A helical minibinder against a CENP-V/GFA domain protein

Our starting design is a 66-residue minibinder with three helices, two of which lie against a CENP-V/GFA domain-containing protein from Alphaproteobacteria. Every structure and every statement about binding here is a computational prediction, not a measurement.

The target sequence: MIEGSCLCGAVRFRVKRMSGIVECHCAMCRKAAGGHAGFFFVAMRNEVSWEGEGELTHHESSPGLVRSFCARCGTAMTGANLKEPDETIILAANALDGDVPARVIAQEFRASKATWFEGHDGAEHFDGPYPGWEKLRP

The starting binder: NEEEEREEDEEFMLRLVEILLRRARALGDGHPDASQFLYSIVGAFAPEMQGSSPKAREKLAEILRQ

Co-folded model of the target and the binder:
Amino acid sequence: MIEGSCLCGAVRFRVKRMSGIVECHCAMCRKAAGGHAGFFFVAMRNEVSWEGEGELTHHESSPGLVRSFCARCGTAMTGANLKEPDETIILAANALDGDVPARVIAQEFRASKATWFEGHDGAEHFDGPYPGWEKLRP
Amino acid sequence: NEEEEREEDEEFMLRLVEILLRRARALGDGHPDASQFLYSIVGAFAPEMQGSSPKAREKLAEILRQ
Repeated sequence: MIEGSCLCGAVRFRVKRMSGIVECHCAMCRKAAGGHAGFFFVAMRNEVSWEGEGELTHHESSPGLVRSFCARCGTAMTGANLKEPDETIILAANALDGDVPARVIAQEFRASKATWFEGHDGAEHFDGPYPGWEKLRP
Repeated sequence: NEEEEREEDEEFMLRLVEILLRRARALGDGHPDASQFLYSIVGAFAPEMQGSSPKAREKLAEILRQ
């Protein structure tokens, strides 16, 4: 079972199956997520169960699209969902707890990437500070 | 088993693509931003599925042609 929760724990979801994760660089996704990109996945509504769903607040970010987040702590819990829901629901990957059977499978709207963020694609990963950081000391 | 799990995963993804695409087309001119958003999600999923089984790729092509 795939689980997710907001920062304060008031809102939680459990999901039976999930899609791959979409990384979206559009300005709305960046603002809604509070980061350089938004990360979301799709599930079937009838395979999602909620605890504390009444603690969500909703914002219509564009005509026909609603984003939902914890009213107490502000954690984005969904991506943009249709105001008139269908069989699917788009959930925020930032809310996922533990290991999940999915990875980022696509990056969208890269033309809108934040200029202050250099992409991590192809960049080396460092467990500690980058090599040569000692030269920055006074 | 692994093959059964893969087939179930592929069927799940095909179902999601089918629902999202149908809804995007139905929204059309009435909600152009929402329609475009749903098309973008379908576009994200279709390339990922190119690594799926030949059966799943054939069904994907059918869905996209609708």

On helix 1, the binder's Phe12, Leu16 and Ile19 cover a patch that includes the target's Met18, Val42, Met44 and Thr88, while binder Arg15 forms a salt bridge with target Glu87. From helix 2, Phe37 and Ile41 meet the target's strand residues Phe40 and Ile90, Phe45 reaches target Val42 and Ile105, and Ser40 hydrogen-bonds to target Glu108. Each trial mutates the binder's parent sequence, meaning the best design so far, and is compared with it.

Trial 1. We begin on helix 1, with phenylalanine 12 to histidine and leucine 20 to phenylalanine. Phe12 rests on the target's loop residues Arg17 and Met18, and Leu20 on its Thr88. The result is a large predicted loss. The model cannot place this binder reliably, so we have no new contacts to inspect. A more polar ring at 12 or extra bulk at 20 could be responsible.

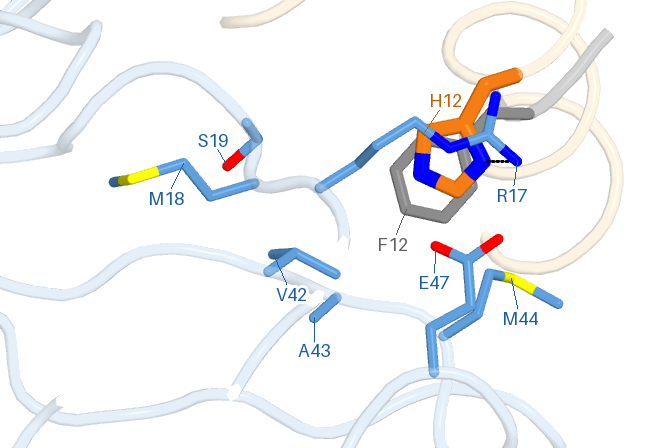
Phenylalanine 12 to histidine near target Arg17, Met18 and Met44, with the old side chain gray, the new one orange and target residues blue. In every panel, a dashed line is a polar contact in that particular model; the text follows the consensus of the predictions, so the two can differ.

Trial 2. Next come leucine 16 to phenylalanine and leucine 38 to valine. Leu16 sits on target Val42 and Met44, and Leu38, on helix 2, touches target Leu82. By the model, this variant is far less likely to bind. Again no dependable pose emerges. Enlarging one hydrophobic side chain while shortening another may spoil the fit of both helices.

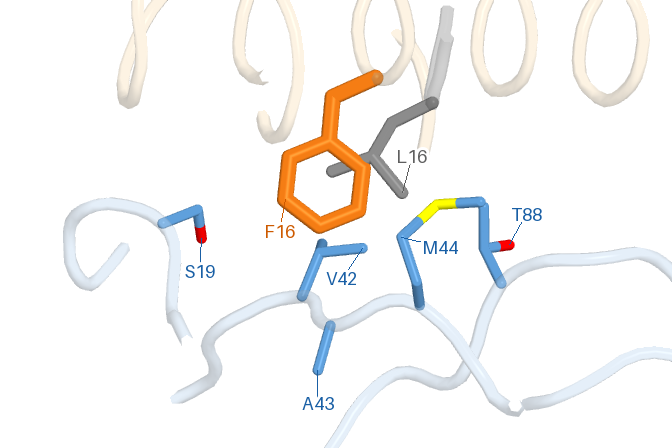
Leucine 16 to phenylalanine beside target Val42, Ala43 and Met44.

Trial 3. On helix 2 we take alanine 34 to asparagine and leucine 38 to methionine; the originals touch target Leu65 and Leu82, respectively. The predicted effect is strongly negative. Asn34 keeps Leu65 and adds a hydrogen bond to target Ser62, while Met38 turns to target Ile90. But the binder shifts, and its Phe37 loses Leu65. The new hydrogen bond apparently cannot pay for the disturbed packing.

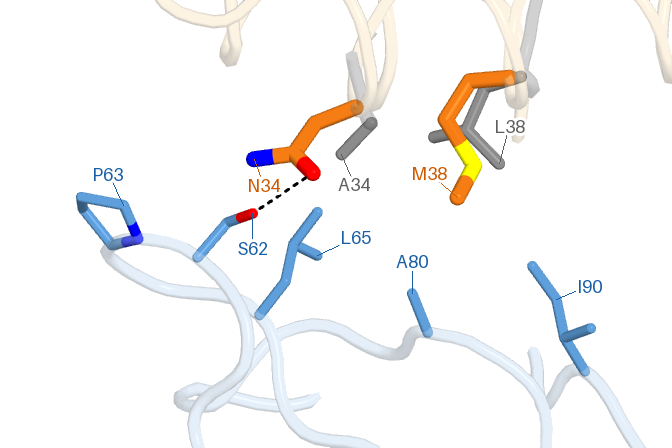
Alanine 34 to asparagine and leucine 38 to methionine near target Ser62, Leu65 and Ile90, with the old binder superposed on the new pose.

Trial 4. Now consider aspartate 9 to histidine, on helix 1, and lysine 59 to arginine, on helix 3. Neither original residue has a steady contact with the target. The pair is expected to help, and it becomes the parent sequence. His9 only grazes target Met18, and Arg59 stays clear. Elsewhere, binder Phe12 picks up target Met44 and binder Leu27 loses target Leu82. These small differences do not clearly explain the result or single out either mutation.

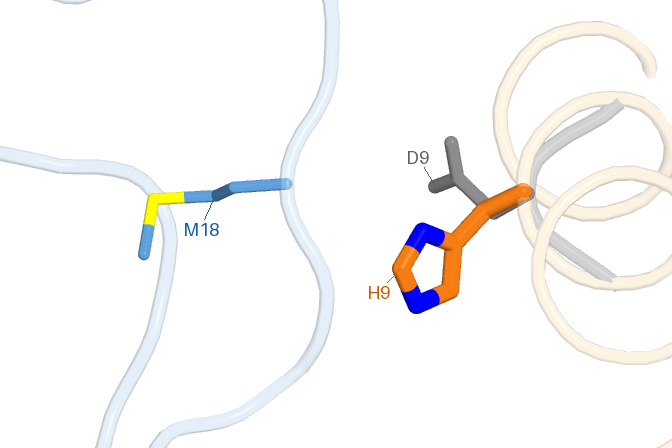
Aspartate 9 to histidine next to target Met18.

Trial 5. Here we change phenylalanine 12 to tryptophan and leucine 16 to tyrosine. Phe12 currently touches target Arg17, Met18 and Met44, and Leu16 lies on Val42 and Met44. This is expected to hurt badly. The model finds no convincing placement. The two positions are a helical turn apart, so enlarging both may overcrowd the patch they share.

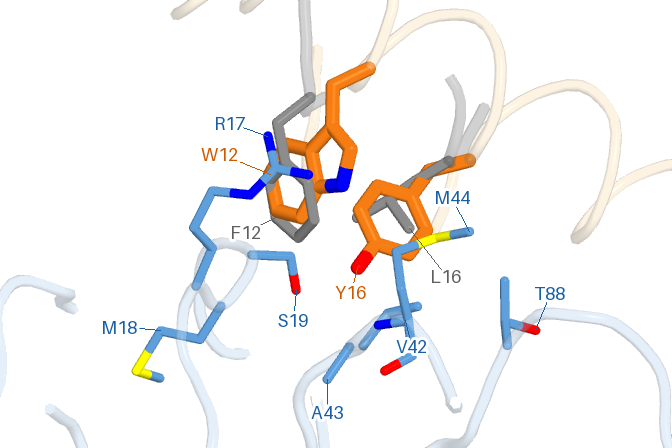
Phenylalanine 12 to tryptophan and leucine 16 to tyrosine over target Met18, Val42 and Met44.

Trial 6. The mutations are valine 17 to isoleucine, on helix 1, and glutamate 48 to aspartate, on helix 2. Val17 makes no regular target contact, and Glu48 leans on target Ile105. We get a predicted gain, and both pass into the parent sequence. Ile17 remains off the interface, Asp48 still touches Ile105, and binder Phe12 lets go of Met44. Isoleucine generally suits a helix better than valine does, but the contacts offer no explanation.

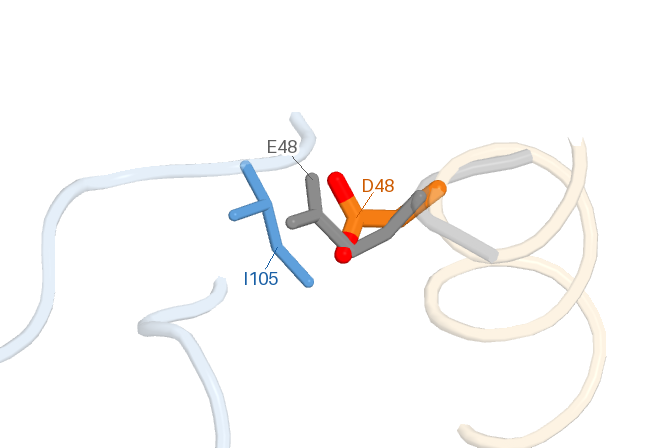
Glutamate 48 to aspartate beside target Ile105.

Trial 7. We try methionine 13 to leucine with alanine 34 to tyrosine. Met13 touches target Ser19, and Ala34 target Leu65. Predicted binding falls sharply. Leu13 loses its contact, while Tyr34 packs against target Leu65 and Ala80 and hydrogen-bonds to the Ala80 backbone. The pose moves, and binder Phe37 comes away from target Phe40, Leu65 and Ala80. As in trial 3, a larger residue at 34 seems to compete with Phe37, though neither trial tests it alone.

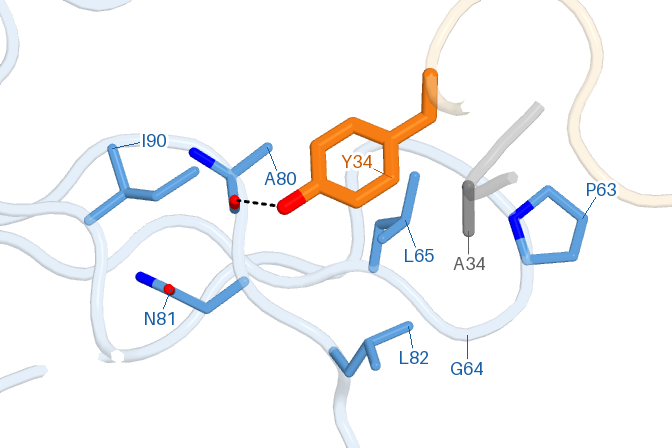
Alanine 34 to tyrosine among target Leu65, Ala80 and Leu82.

Trial 8. This trial exchanges two side chains: phenylalanine 12 to leucine and leucine 16 to phenylalanine. In the parent they cover target Arg17 and Met18, and Val42 and Met44, respectively. The model rates binding much less likely. Leu12 holds only Arg17, while Phe16 extends its reach to target Ser19 and Ala43. On helix 2, Phe37 loses target Phe40 and Ile90, and Leu38 loses Leu82. Perhaps a ring at 16 props the binder away from the surface.

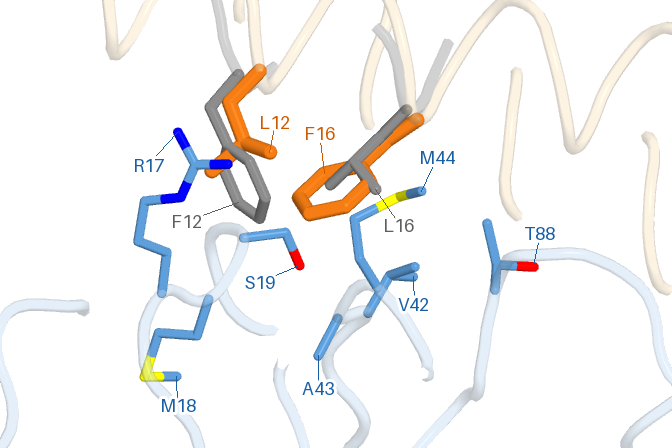
Phenylalanine 12 to leucine and leucine 16 to phenylalanine near target Arg17, Val42 and Met44.

Trial 9. Take leucine 27 to valine and aspartate 48 to phenylalanine. In the current parent, Leu27 on helix 1 touches target Leu82, and Asp48 touches target Ile105. The predicted effect is negative. Both replacements keep those partners, and binder His31 gains target Gly64, so the contacts leave the cause unclear. Offering Ile105 a hydrophobic ring brings no net benefit in this combination.

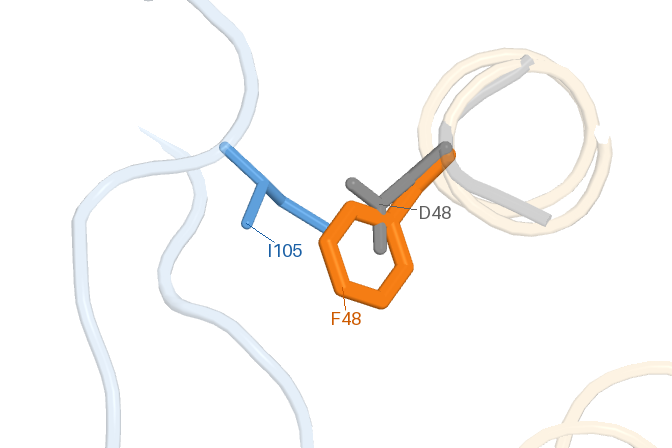
Aspartate 48 to phenylalanine at target Ile105, with the old binder overlaid on the new pose.

Trial 10. We pair phenylalanine 12 to asparagine with arginine 23 to alanine. Phe12 lies on target Arg17 and Met18, and Arg23, further along helix 1, on target Leu82. A heavy predicted loss follows. No reliable complex is found, plausibly because both mutations strip packing surface from the same helix.

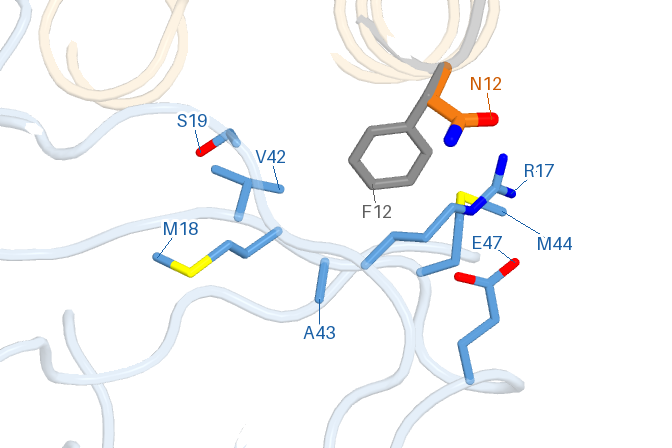
Phenylalanine 12 to asparagine near target Arg17 and Met18, with the variant superposed on the earlier design's pose.

Trial 11. A single mutation, glycine 30 to alanine, alters a binder loop residue with no steady target contact. Predicted binding is essentially unchanged, and we keep the parent. Ala30 also stays off the target, although binder Phe12 regains Met44. The loop appears to have room for a methyl group.

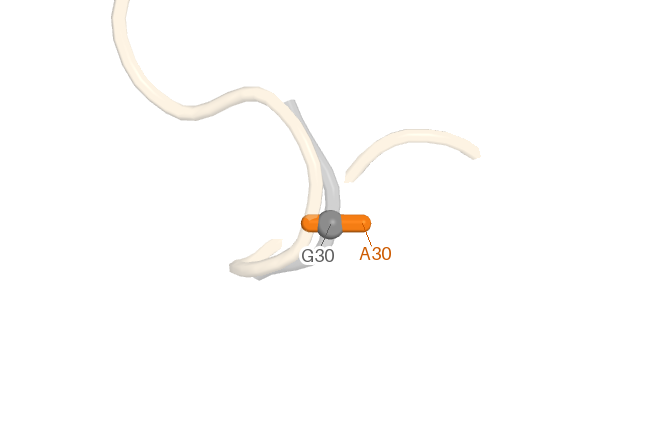
Glycine 30 to alanine, with no target residue close enough to draw.

Trial 12. Now we make histidine 9 to tyrosine and proline 47 to asparagine. His9 brushes target Met18, and Pro47, on helix 2, has no consistent partner. The prediction comes out about level, so the parent stands. Tyr9 skims target Met18, Ser19 and Gly20, and Asn47 hydrogen-bonds to target Glu124 and Tyr130. Binder Arg25 reaches target Leu136 and Pro138, but Ile41 loses target Ile90 and Ala44 loses target Val22. The additional contacts bring no overall advantage.

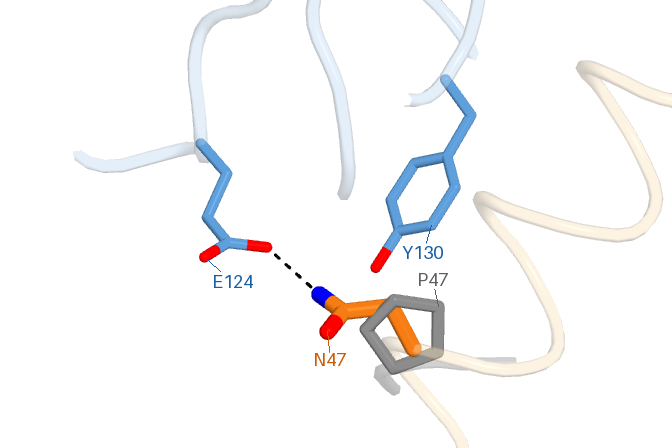
Proline 47 to asparagine with target Glu124 and Tyr130, the old binder laid over the new pose.

Trial 13. On helix 2 we change aspartate 33 to phenylalanine and alanine 44 to glycine. Asp33 lightly touches target Ser62, Pro63 and Leu65, and Ala44 sits against target Val22. These mutations are expected to hurt. Phe33 settles on Pro63, and the Gly44 backbone hydrogen-bonds to target Glu108. However, binder Ser40 loses its own bond to Glu108, and both Phe37 and Ile41 leave target Phe40. Glycine may loosen the helix, or the new ring may tilt it.

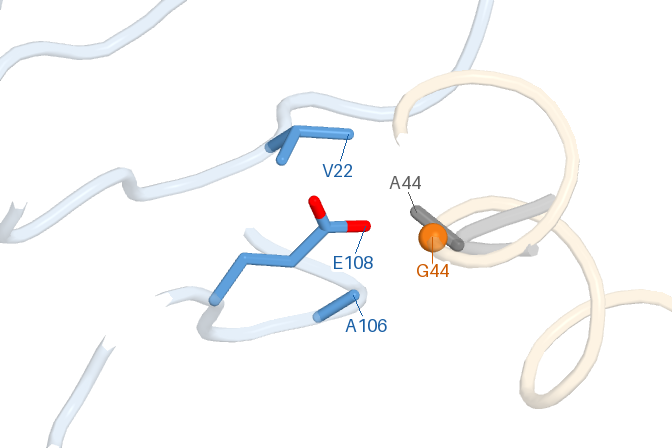
Alanine 44 to glycine near target Val22, Ala106 and Glu108.

Trial 14. The next pair is phenylalanine 12 to isoleucine and leucine 27 to phenylalanine, replacing residues that touch target Arg17 and Met18, and target Leu82, respectively. Binding becomes far less likely, by the model. The pose is too uncertain to read. Isoleucine may be a poor substitute for a flat ring, or Phe27 may be too bulky.

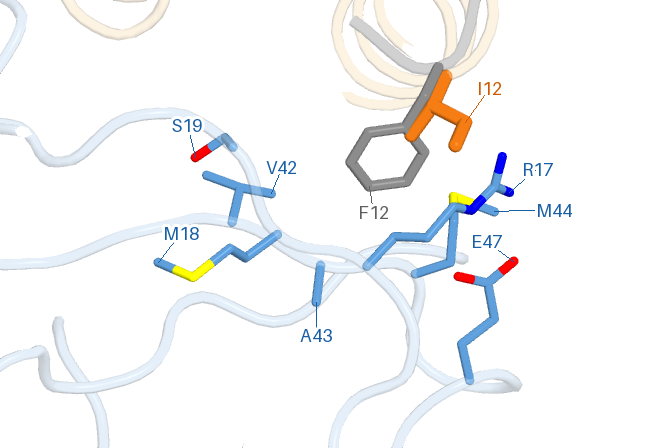
Phenylalanine 12 to isoleucine near target Arg17 and Met18, with the variant overlaid on the earlier design's pose.

Trial 15. We apply proline 47 to asparagine by itself, at a position with no steady target contact in the parent. The predicted effect is positive, and this becomes the parent sequence. Asn47 makes no lasting contact here, so the hydrogen bonds of trial 12 are not needed for the gain. Binder Ile41 and Ala44 again lose target Ile90 and Val22. Removing proline may relax the binder's backbone, and the comparison suggests that Tyr9 cancelled the benefit earlier.

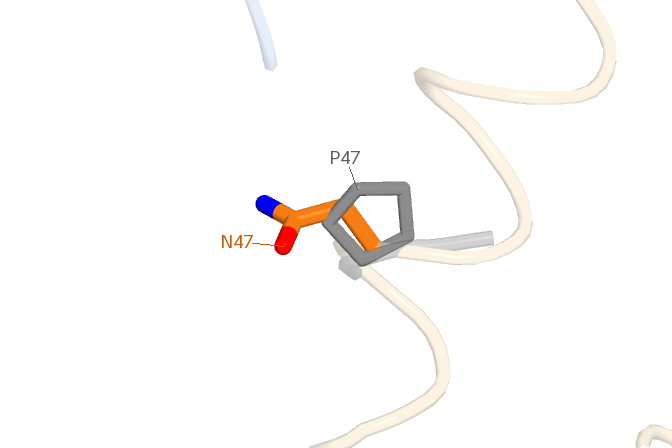
Proline 47 to asparagine, with no target residue within drawing range.

Trial 16. We change phenylalanine 12 to valine and isoleucine 41 to valine. Phe12 contacts target Arg17 and Met18, and Ile41 target Phe40. The outcome is a steep predicted loss. Val41 keeps Phe40 and binder Leu16 gains target Ala43, but Val12 retains only Arg17. Like leucine in trial 8, valine seems unable to cover Met18, although the shorter residue at 41 may contribute too.

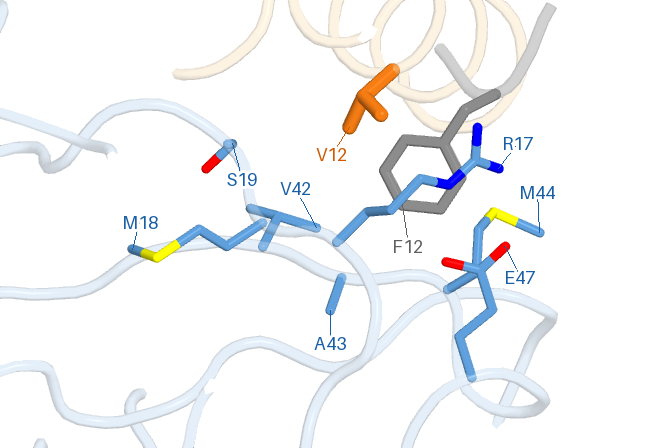
Phenylalanine 12 to valine near target Arg17, Met18 and Met44.

The best design overall is that of trial 15, carrying His9, Ile17, Asn47, Asp48 and Arg59. Its interface is confidently modelled, and it is predicted to be far more likely to bind than the starting design.

The final binder: NEEEEREEHEEFMLRLIEILLRRARALGDGHPDASQFLYSIVGAFANDMQGSSPKARERLAEILRQ

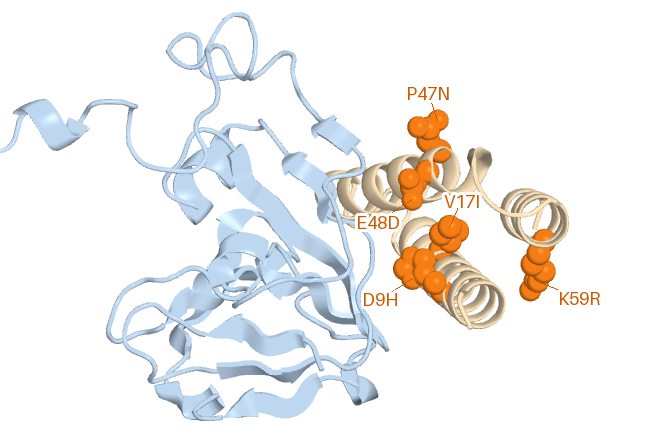
The whole final complex, with the target pale blue, the binder pale orange and side chains that differ from the start as orange spheres.

So what does this target want? The predictions favor keeping the hydrophobic face intact. On helix 1, that means phenylalanine at 12 against target Arg17 and Met18, and medium aliphatic side chains at 16, 19 and 20 over target Val42, Met44 and Thr88. Every replacement of Phe12 or Leu16 comes with a large predicted loss, though always alongside another mutation. Beside this patch, binder Arg15 and Arg22 pair with target Glu87, and Arg23 with target Asp86, so positive charge appears to suit that acidic loop.

On helix 2, the predictions favor a small alanine at 34, leaving Phe37 room to cover target Phe40, Leu65, Ala80 and Ile90. The best design also retains Leu38 on target Leu82, Ile41 on Phe40, Phe45 on Val42 and Ile105, and the hydrogen bond from Ser40 to Glu108.

The model argues against extra bulk at 16 or 34, and against new contacts that cost Phe37 its seat. The predicted gains come from modest mutations at the rim or away from the interface, including asparagine in place of proline at 47, while the central side chains stay as they are.